Interviewer: The target is a bacterial methylated-DNA--protein-cysteine methyltransferase, with this sequence: MNYYQYQTVLGLLTICEENDAVIAINVGHYSENKGEKRESELIRRTYKQFVEYLDGKRKVFDLPLSLKGTDFQKQVWQALRDIPYGETRSYKQIAVAIGNPKAVRAVGMANNRNPLLIVVPCHRVIGTDGKMVGYAAGMDKKEFLLRLEGSLL

The starting binder is a nanobody: EVQLVESGGGVVQPGGSLRLSCAASGFTEPAKVMYWYRQAAGIERELIAYIVIYGLTWYVDSVKGRFTISRDNSENTMYLQMNSLRAEDTGLYYCARNKNPNSLRVPPEEELDHWGQGTLVTVSS

A model of the two together, with the target as the first chain:
């Protein structure tokens, strides 16, 4: 496993990769006991796409991903990946999309456990009344991302 | 001509407060990210805070909770409210912005092209 860190407008960004796939993208403190600090080609490519996204020049990520979690979590995260740039969905809409319309609370919990900030666009899921509800990296970052994408004024 | 001008520095006692301003003029558009740096004597300049469009902010740990960055786009001015000042906050305070105003990249200090001249903050009894 390799990781590397970059100072970004969202704070200290950590990108982790393993077996030629991106496995984590996080902001804030990172436990350095889990691998080697090395800016691999994949990490560099991931960061380049992240910068292009922030600058408004990229709307879709083209990266090999390895999502680690329960089968339910993976279903949720895949449904998040289907939300287009500039659009939002409710937690209920995601629950319906994965074929489990009663699992709204569990969808919210899986959304908050998203291992790949922005690339799996959990910031695009909002409450049914349009209110922003929970975000693993903080509500200020969720608001920023939604405004960047043009889905929030 | 383009210009960044810092003001509001001065001498204060430990525990005191100051509010710094950074006025931008001559630029064709406001930058999406603006930065505060400080430099103590004999030390390299240190990034201490930045403010981003839509209200996103960042602070280095040594000032978090004591300093507050803000901006007023209608006046093209950025502020740094400094509370609970300590002797180690003494230094020259600079504002800066990216050469490309539309970039959301946080570059190394060496790539920042627009700097003010600095305003001196002295924290002493």
């Amino acid at each position: 496993m390799n990781y590397y860190q970059y100072q970004t407008v969202l704070g200290l960004l950590t990108i982790c990769e393993e077996n030629d796939a991106v496995i984590a993208i996080n902001v804030g403190h990172y436990s350095e006991n889990k691998g080697e600090k090395r800016e691999s080609e994949l990490i560099r490519r991931t960061y380049k796409q992240f910068v292009e996204y922030l600058d408004g020049k990229r709307k879709v990520f083209d990266l090999p991903l390895s999502l680690k979690g329960t089968d339910f979590q993976k279903q949720v995260w895949q449904a998040l990946r289907d939300i287009p740039y500039g659009e939002t969905r409710s937690y209920k809409q995601i629950a319906v999309a994965i074929g489990n319309p009663k699992a709204v609370r569990a969808v919210g919990m899986a959304n908050n456990r998203n291992p790949l900030l922005i690339v799996v666009p959990c910031h695009r899921v909002i409450g049914t009344d349009g209110k922003m509800v929970g975000y693993a990296a903080g509500m200020d970052k969720k608001e920023f991302l939604l405004r960047l994408e043009g889905s929030l004024l | 001509e383009v210009q960044l001008v810092e003001s509001g520095g001065g001498v204060v006692q430990p525990g005191g407060s100051l509010r710094l301003s950074c006025a931008a003029s001559g630029f064709t558009e406001p930058a999406k990210v603006m930065y505060w740096y400080r430099q103590a004597a004999g030390i390299e300049r240190e990034l201490i805070a930045y403010i981003v469009i839509y209200g996103l902010t960042w602070y280095v740990d040594s000032v978090k909770g004591r300093f507050t960055i803000s901006r007023d786009n209608s006046e093209n001015t950025m502020y740094l409210q400094m509370n609970s000042l300590r002797a180690e906050d003494t230094g020259l305070y600079y504002c800066a912005r990216n050469k490309n105003p539309n970039s959301l990249r946080v570059p190394p200090e060496e790539e920042l092209d627009h700097w003010g001249q600095g305003t001196l903050v002295t924290v002493s009894s």

Where do they meet?

Designer: The site includes a strand and loop of the target, Gln7 to Gly11, and helical surfaces bearing Val51, Leu54 and Asp55, and Asp140, Lys141, Phe144, Arg147 and Leu148. The nanobody's CDR2 loop faces the Phe144 surface, CDR3 faces the Asp55 surface, and both reach the stretch around Val9. Numbering is sequential along each chain and follows no antibody scheme. All structures and binding effects here are computed predictions, not experimental findings.

Interviewer: What does Trp58Phe in CDR2 do?

Designer: Predicted affinity is essentially unchanged. Either ring rests against the target's Gln7, suggesting that this contact doesn't need tryptophan's extra bulk. The starting design remains the reference, meaning the best design so far, from which each mutant is made.

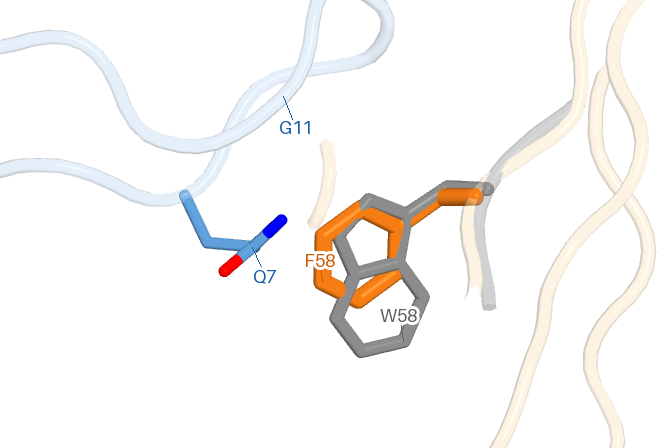
Trp58Phe beside target Gln7 and Gly11, with the old side chain gray, the new one orange and target residues blue. The close-ups each come from a single predicted structure, whose polar contacts are dashed; the text follows the consensus of the predictions, so the two can differ.

Interviewer: And Tyr50Val, also in CDR2?

Designer: It is predicted to strengthen binding and becomes the reference. Tyrosine hydrogen-bonds to the target's Gln7 and Thr8 backbone and touches Val9, whereas valine makes no lasting contact. The binder's Val33 now meets Val9, and its Leu104 leaves that residue. Perhaps the bulky ring costs more to accommodate than its hydrogen bonds repay.

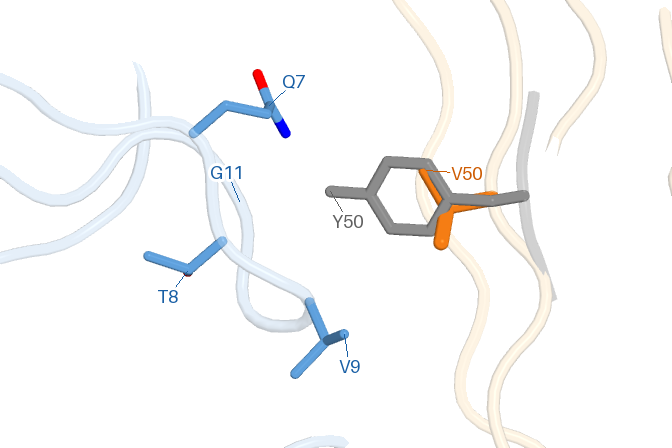
Tyr50Val with target Gln7, Thr8, Val9 and Gly11.

Interviewer: What about Tyr54Asp together with Trp58Phe?

Designer: Predicted affinity decreases, so neither is kept. In CDR2, Tyr54 lies against the target's Phe144 and Arg147, while aspartate reaches only Phe144. Binder Val52 also loses target Phe144, and binder Leu56 loses Lys141. Position 58 keeps its contacts, so I suspect the small, charged aspartate beside a hydrophobic ring, though no mutant isolates it.

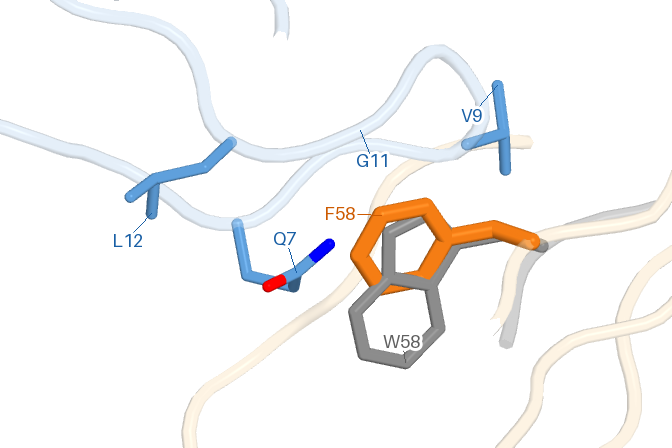
Trp58Phe with target Gln7, Val9, Gly11 and Leu12.

Interviewer: How does Trp58Tyr compare?

Designer: Predicted affinity holds about level, and the reference stays. Tyrosine covers the target's Gln7 and Gly11 as tryptophan does, and binder Leu56 picks up target Val9. The aromatic side chains seem largely interchangeable here.

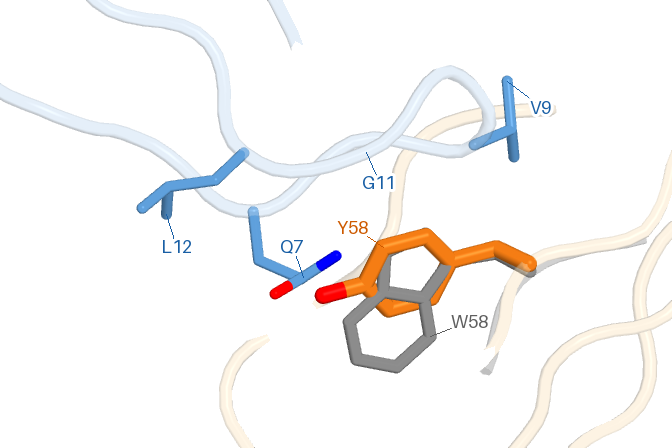
Trp58Tyr near target Gln7, Val9, Gly11 and Leu12.

Interviewer: What happens with Leu56Tyr in CDR2?

Designer: It is predicted to weaken binding greatly and is dropped. Leucine sits among the target's Leu10, Asp140, Lys141 and Phe144. The mutant has no reliably modelled position on the target, so crowding by the larger ring is only a guess.

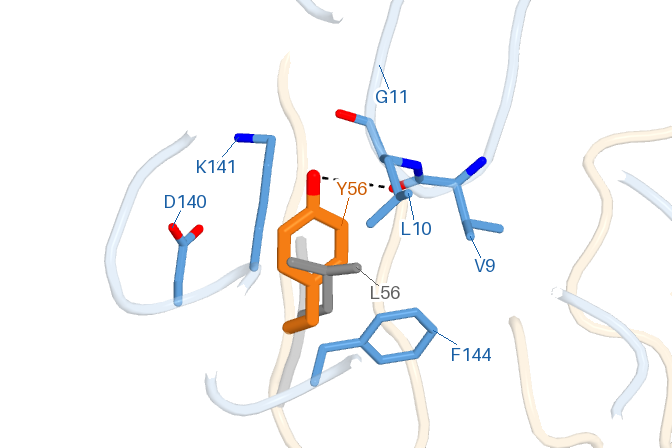
Leu56Tyr with target Leu10, Asp140, Lys141 and Phe144.

Interviewer: And Tyr54Phe combined with Trp58Gln?

Designer: Predicted affinity increases, and both join Val50 in the reference. Phe54 keeps the target's Phe144 and Arg147 and adds Leu148, a plausible partner for a ring without a hydroxyl. Gln58 gives up the target's Gln7, lies along Val9, Leu10 and Gly11, and hydrogen-bonds to the Val9 backbone. A flexible amide suits an exposed loop backbone, but either mutation, or both, could supply the gain.

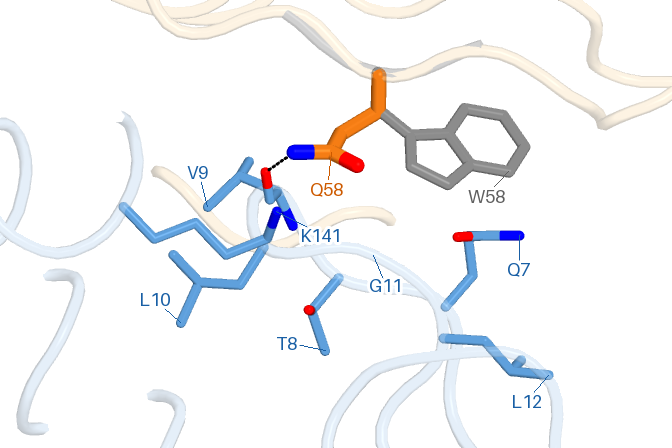
Trp58Gln with target Gln7 through Leu12, and Lys141.

Interviewer: In CDR3, what does Arg105Asn do?

Designer: It decreases predicted affinity, so arginine stays. Arg105 leans on the target's Val51. Asparagine keeps that contact, adds Leu54, and hydrogen-bonds to Asp55 and the Val51 backbone. Binder Gln58 and Asp61 also gain hydrogen bonds, to the target's Leu10 backbone and His29 respectively. These richer contacts don't explain the decrease.

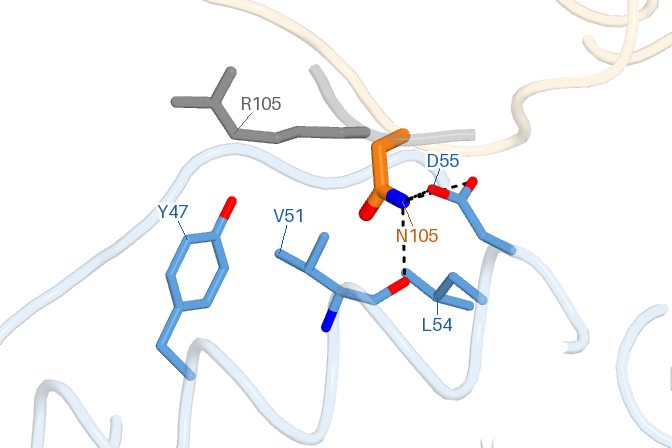
Arg105Asn with target Tyr47, Val51, Leu54 and Asp55.

Interviewer: What about Pro108Ser in the same loop?

Designer: Binding is predicted to weaken, and proline is retained. Neither residue stays in touch with the target, so contacts offer no explanation. Proline restricts the backbone and may help hold CDR3 in shape.

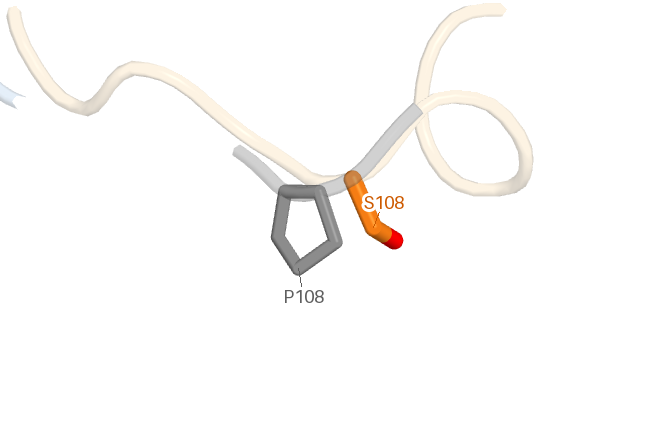
Pro108Ser, with no target residue near enough to draw.

Interviewer: How does Arg105Leu fare?

Designer: Predicted affinity decreases sharply, leaving the reference as it is. Leucine still touches the target's Val51, but binder Ser103 and the Leu104 backbone lose their hydrogen bonds to target Asp55. That loss may contribute. Taken with the asparagine result, it suggests that arginine's length or charge matters beyond simply reaching Val51.

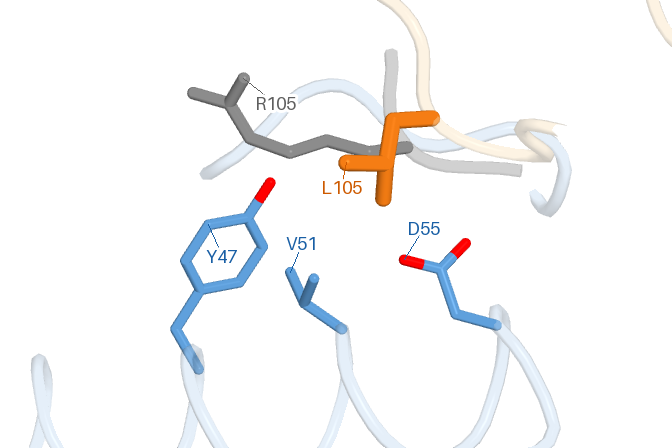
Arg105Leu near target Tyr47, Val51 and Asp55.

Interviewer: Back in CDR2, what does Val50Met do?

Designer: This mutant increases predicted affinity and becomes the reference. Where valine makes no steady contact, methionine stretches along the target's Gln7, Thr8 and Val9, although binder Leu56 lets go of target Lys141. A long, flexible, nonpolar side chain probably fills the space without the demands of a rigid ring.

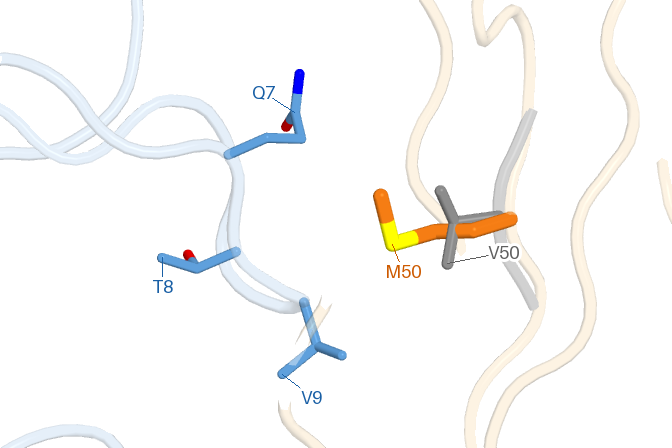
Val50Met beside target Gln7, Thr8 and Val9.

Interviewer: And Phe54Asn with Leu104Tyr?

Designer: The pair is predicted to weaken binding and is set aside. Asn54 only grazes the target's Phe144 and loses Arg147 and Leu148. In CDR3, Tyr104 keeps leucine's contact with target Leu54 and its backbone hydrogen bond to Asp55, and adds Phe144. Binder Leu47, Met50 and Val52 lose target Gln7, Thr8 and Phe144 respectively. Removing the ring at 54 is a plausible cause, but the two mutations can't be separated.

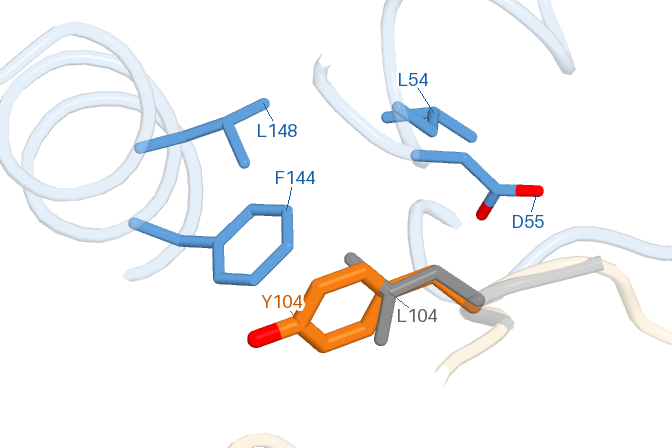
Leu104Tyr with target Leu54, Asp55, Phe144 and Leu148.

Interviewer: What comes of Ser103Tyr in CDR3?

Designer: Predicted affinity decreases, so serine stays. Its hydrogen bond to the target's Asp55 gives way to a ring resting on that residue and a hydrogen bond to target Lys57. The framework's Leu47 also loses target Gln7. The new bond apparently doesn't make up for what is lost.

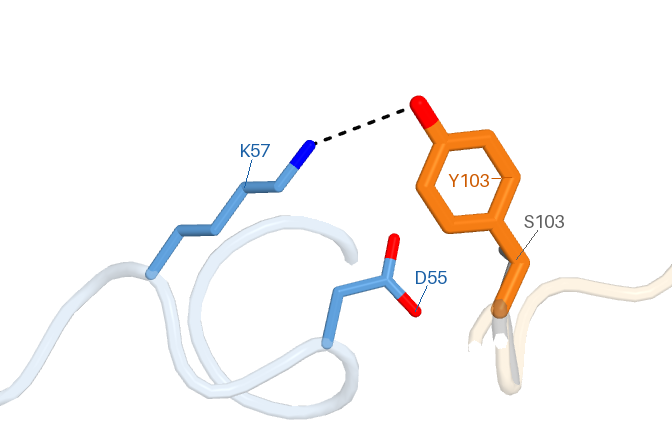
Ser103Tyr beside target Asp55 and Lys57.

Interviewer: And Leu104Ile?

Designer: It is predicted to weaken binding substantially and isn't kept. Isoleucine preserves the contact with target Leu54 and the backbone hydrogen bond to Asp55, and adds Val9. However, binder Leu47 loses target Gln7, and Met50 loses target Thr8. Branching next to the backbone might shift how the nanobody sits, though such modest changes hardly account for so large an effect.

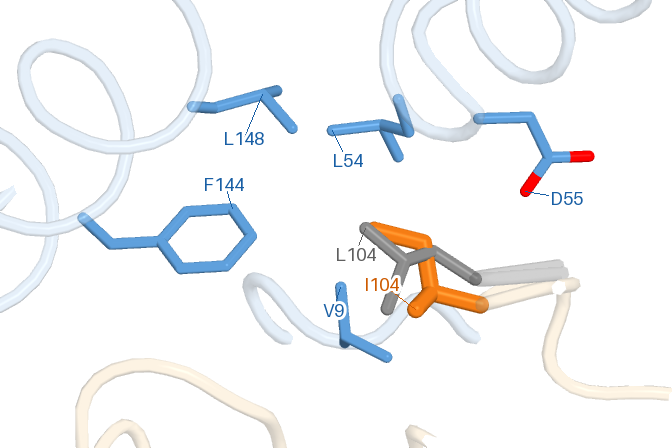
Leu104Ile with target Val9, Leu54, Asp55, Phe144 and Leu148.

Interviewer: What does Leu56Tyr do in the present reference?

Designer: Predicted affinity is about the same, so leucine stays. Tyrosine keeps the target's Asp140 and Phe144, adds Lys141 and hydrogen-bonds to the Val9 backbone, while binder Ile53 gains Phe144. Binder Gln58 loses its own bond to that backbone and its contacts with Val9 and Leu10, which looks like an even trade. The earlier large penalty evidently depends on the surroundings, which now differ at binder positions 50, 54 and 58.

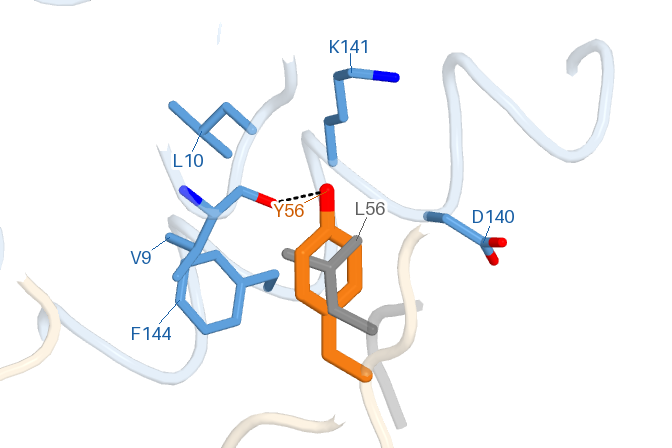
Leu56Tyr among target Val9, Leu10, Asp140, Lys141 and Phe144.

Interviewer: How about Ile53Trp with Ser103Thr?

Designer: Together they decrease predicted affinity, and neither carries forward. Ile53 in CDR2 brushes the target's Phe144, while tryptophan finds no stable partner. Thr103 preserves the hydrogen bond to target Asp55. Binder Leu56 gains target Val9, but Met50, Val52 and Phe54 lose target Thr8, Phe144 and Arg147 respectively. Tryptophan may disturb CDR2, though threonine could share the blame.

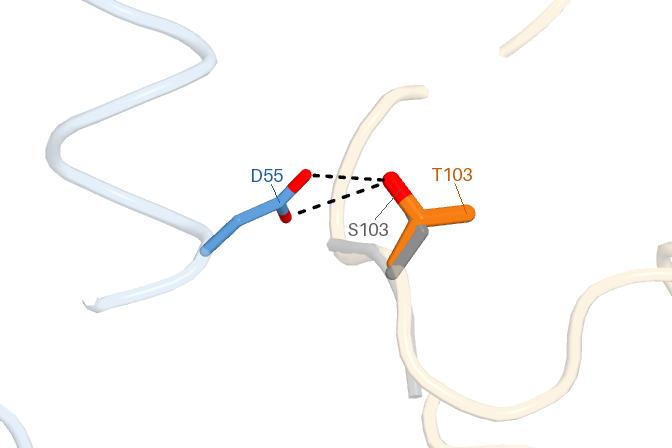
Ser103Thr beside target Asp55.

Interviewer: What about Val52Phe with Thr57Arg, both in CDR2?

Designer: Predicted affinity decreases steeply, and the reference stands. Val52 lies against the target's Val9 and Phe144, whereas Thr57 has no persistent contact. The mutant can't be placed on the target with confidence. Phenylalanine may be too big for valine's space, but the added arginine could also matter.

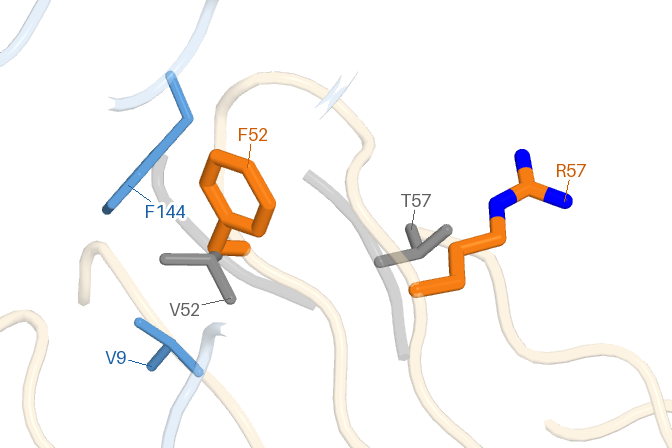
Val52Phe and Thr57Arg with target Val9 and Phe144.

Interviewer: And Asn102Gln in CDR3?

Designer: There is no clear change in predicted affinity, so asparagine remains. Both amides only skim the target's Asp55, and the extra length seems to matter little at this edge.

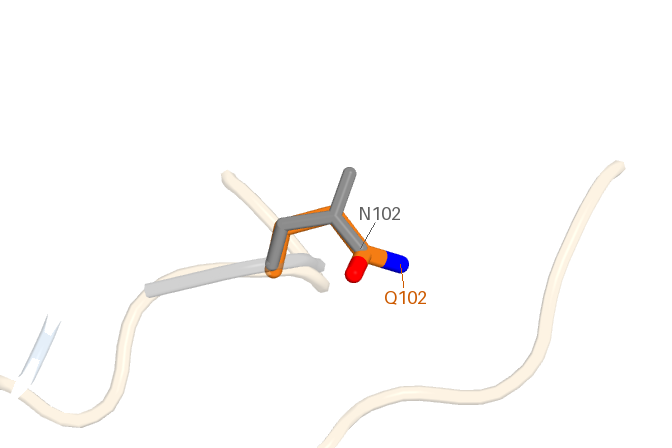
Asn102Gln, with no target residue close enough to show.

Interviewer: What does Met50Tyr do?

Designer: It is predicted to weaken binding, so methionine stays. Tyrosine covers the same target residues, Gln7 to Val9, and restores the hydrogen bonds to Gln7 and the Thr8 backbone. Binder Gln58 gains a bond to the target's Leu10 backbone, and Leu104 gains target Val9. Against that, binder Val33, Leu47 and Ser103 lose target Val9, Gln7 and Asp55 respectively. As with Tyr50Val, I infer that the ring makes its bonds at the expense of the surrounding fit.

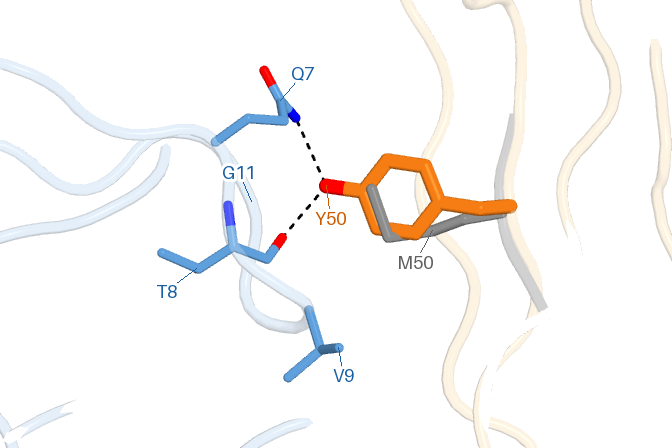
Met50Tyr with target Gln7, Thr8, Val9 and Gly11.

Interviewer: Which design comes out best overall?

Designer: The one carrying Tyr50Met, Tyr54Phe and Trp58Gln. Its predicted affinity is far higher than the starting design's, and its interface is modelled with confidence. Its sequence is: EVQLVESGGGVVQPGGSLRLSCAASGFTEPAKVMYWYRQAAGIERELIAMIVIFGLTQYVDSVKGRFTISRDNSENTMYLQMNSLRAEDTGLYYCARNKNPNSLRVPPEEELDHWGQGTLVTVSS

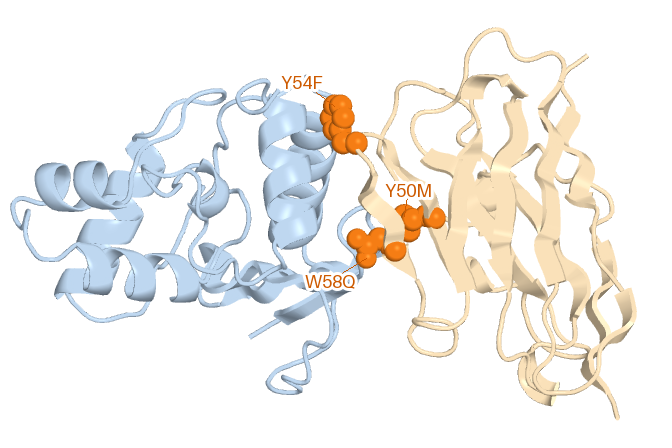
The whole final complex, with the target pale blue, the binder pale orange and side chains that differ from the start as orange spheres.

Interviewer: So what does this target want from a binder?

Designer: Along the target's Gln7 to Gly11, the predictions favor a flexible, nonpolar methionine at binder position 50, supported by Val33, Leu47 and Val106. Around target Phe144, they favor a compact Val52, an aromatic ring at 54 and leucine at 56, where tyrosine is tolerated in only one of the two settings. Phe54 is favored as a pair with Gln58, whose amide bonds to the target's loop backbone.

Near target Val51, Leu54 and Asp55, they favor leaving CDR3 intact, with a small hydrogen-bonding serine at 103, leucine at 104, arginine at 105 and proline at 108, away from the contact surface. They argue against tyrosine at 50 or 103, isoleucine at 104, and asparagine or leucine at 105. Small polar residues at 54 and bulky rings at 52 or 53 also look unfavorable, though only paired mutations support that. Extra hydrogen bonds alone are a poor guide to predicted affinity here, so judge each mutation by the fit of the whole interface.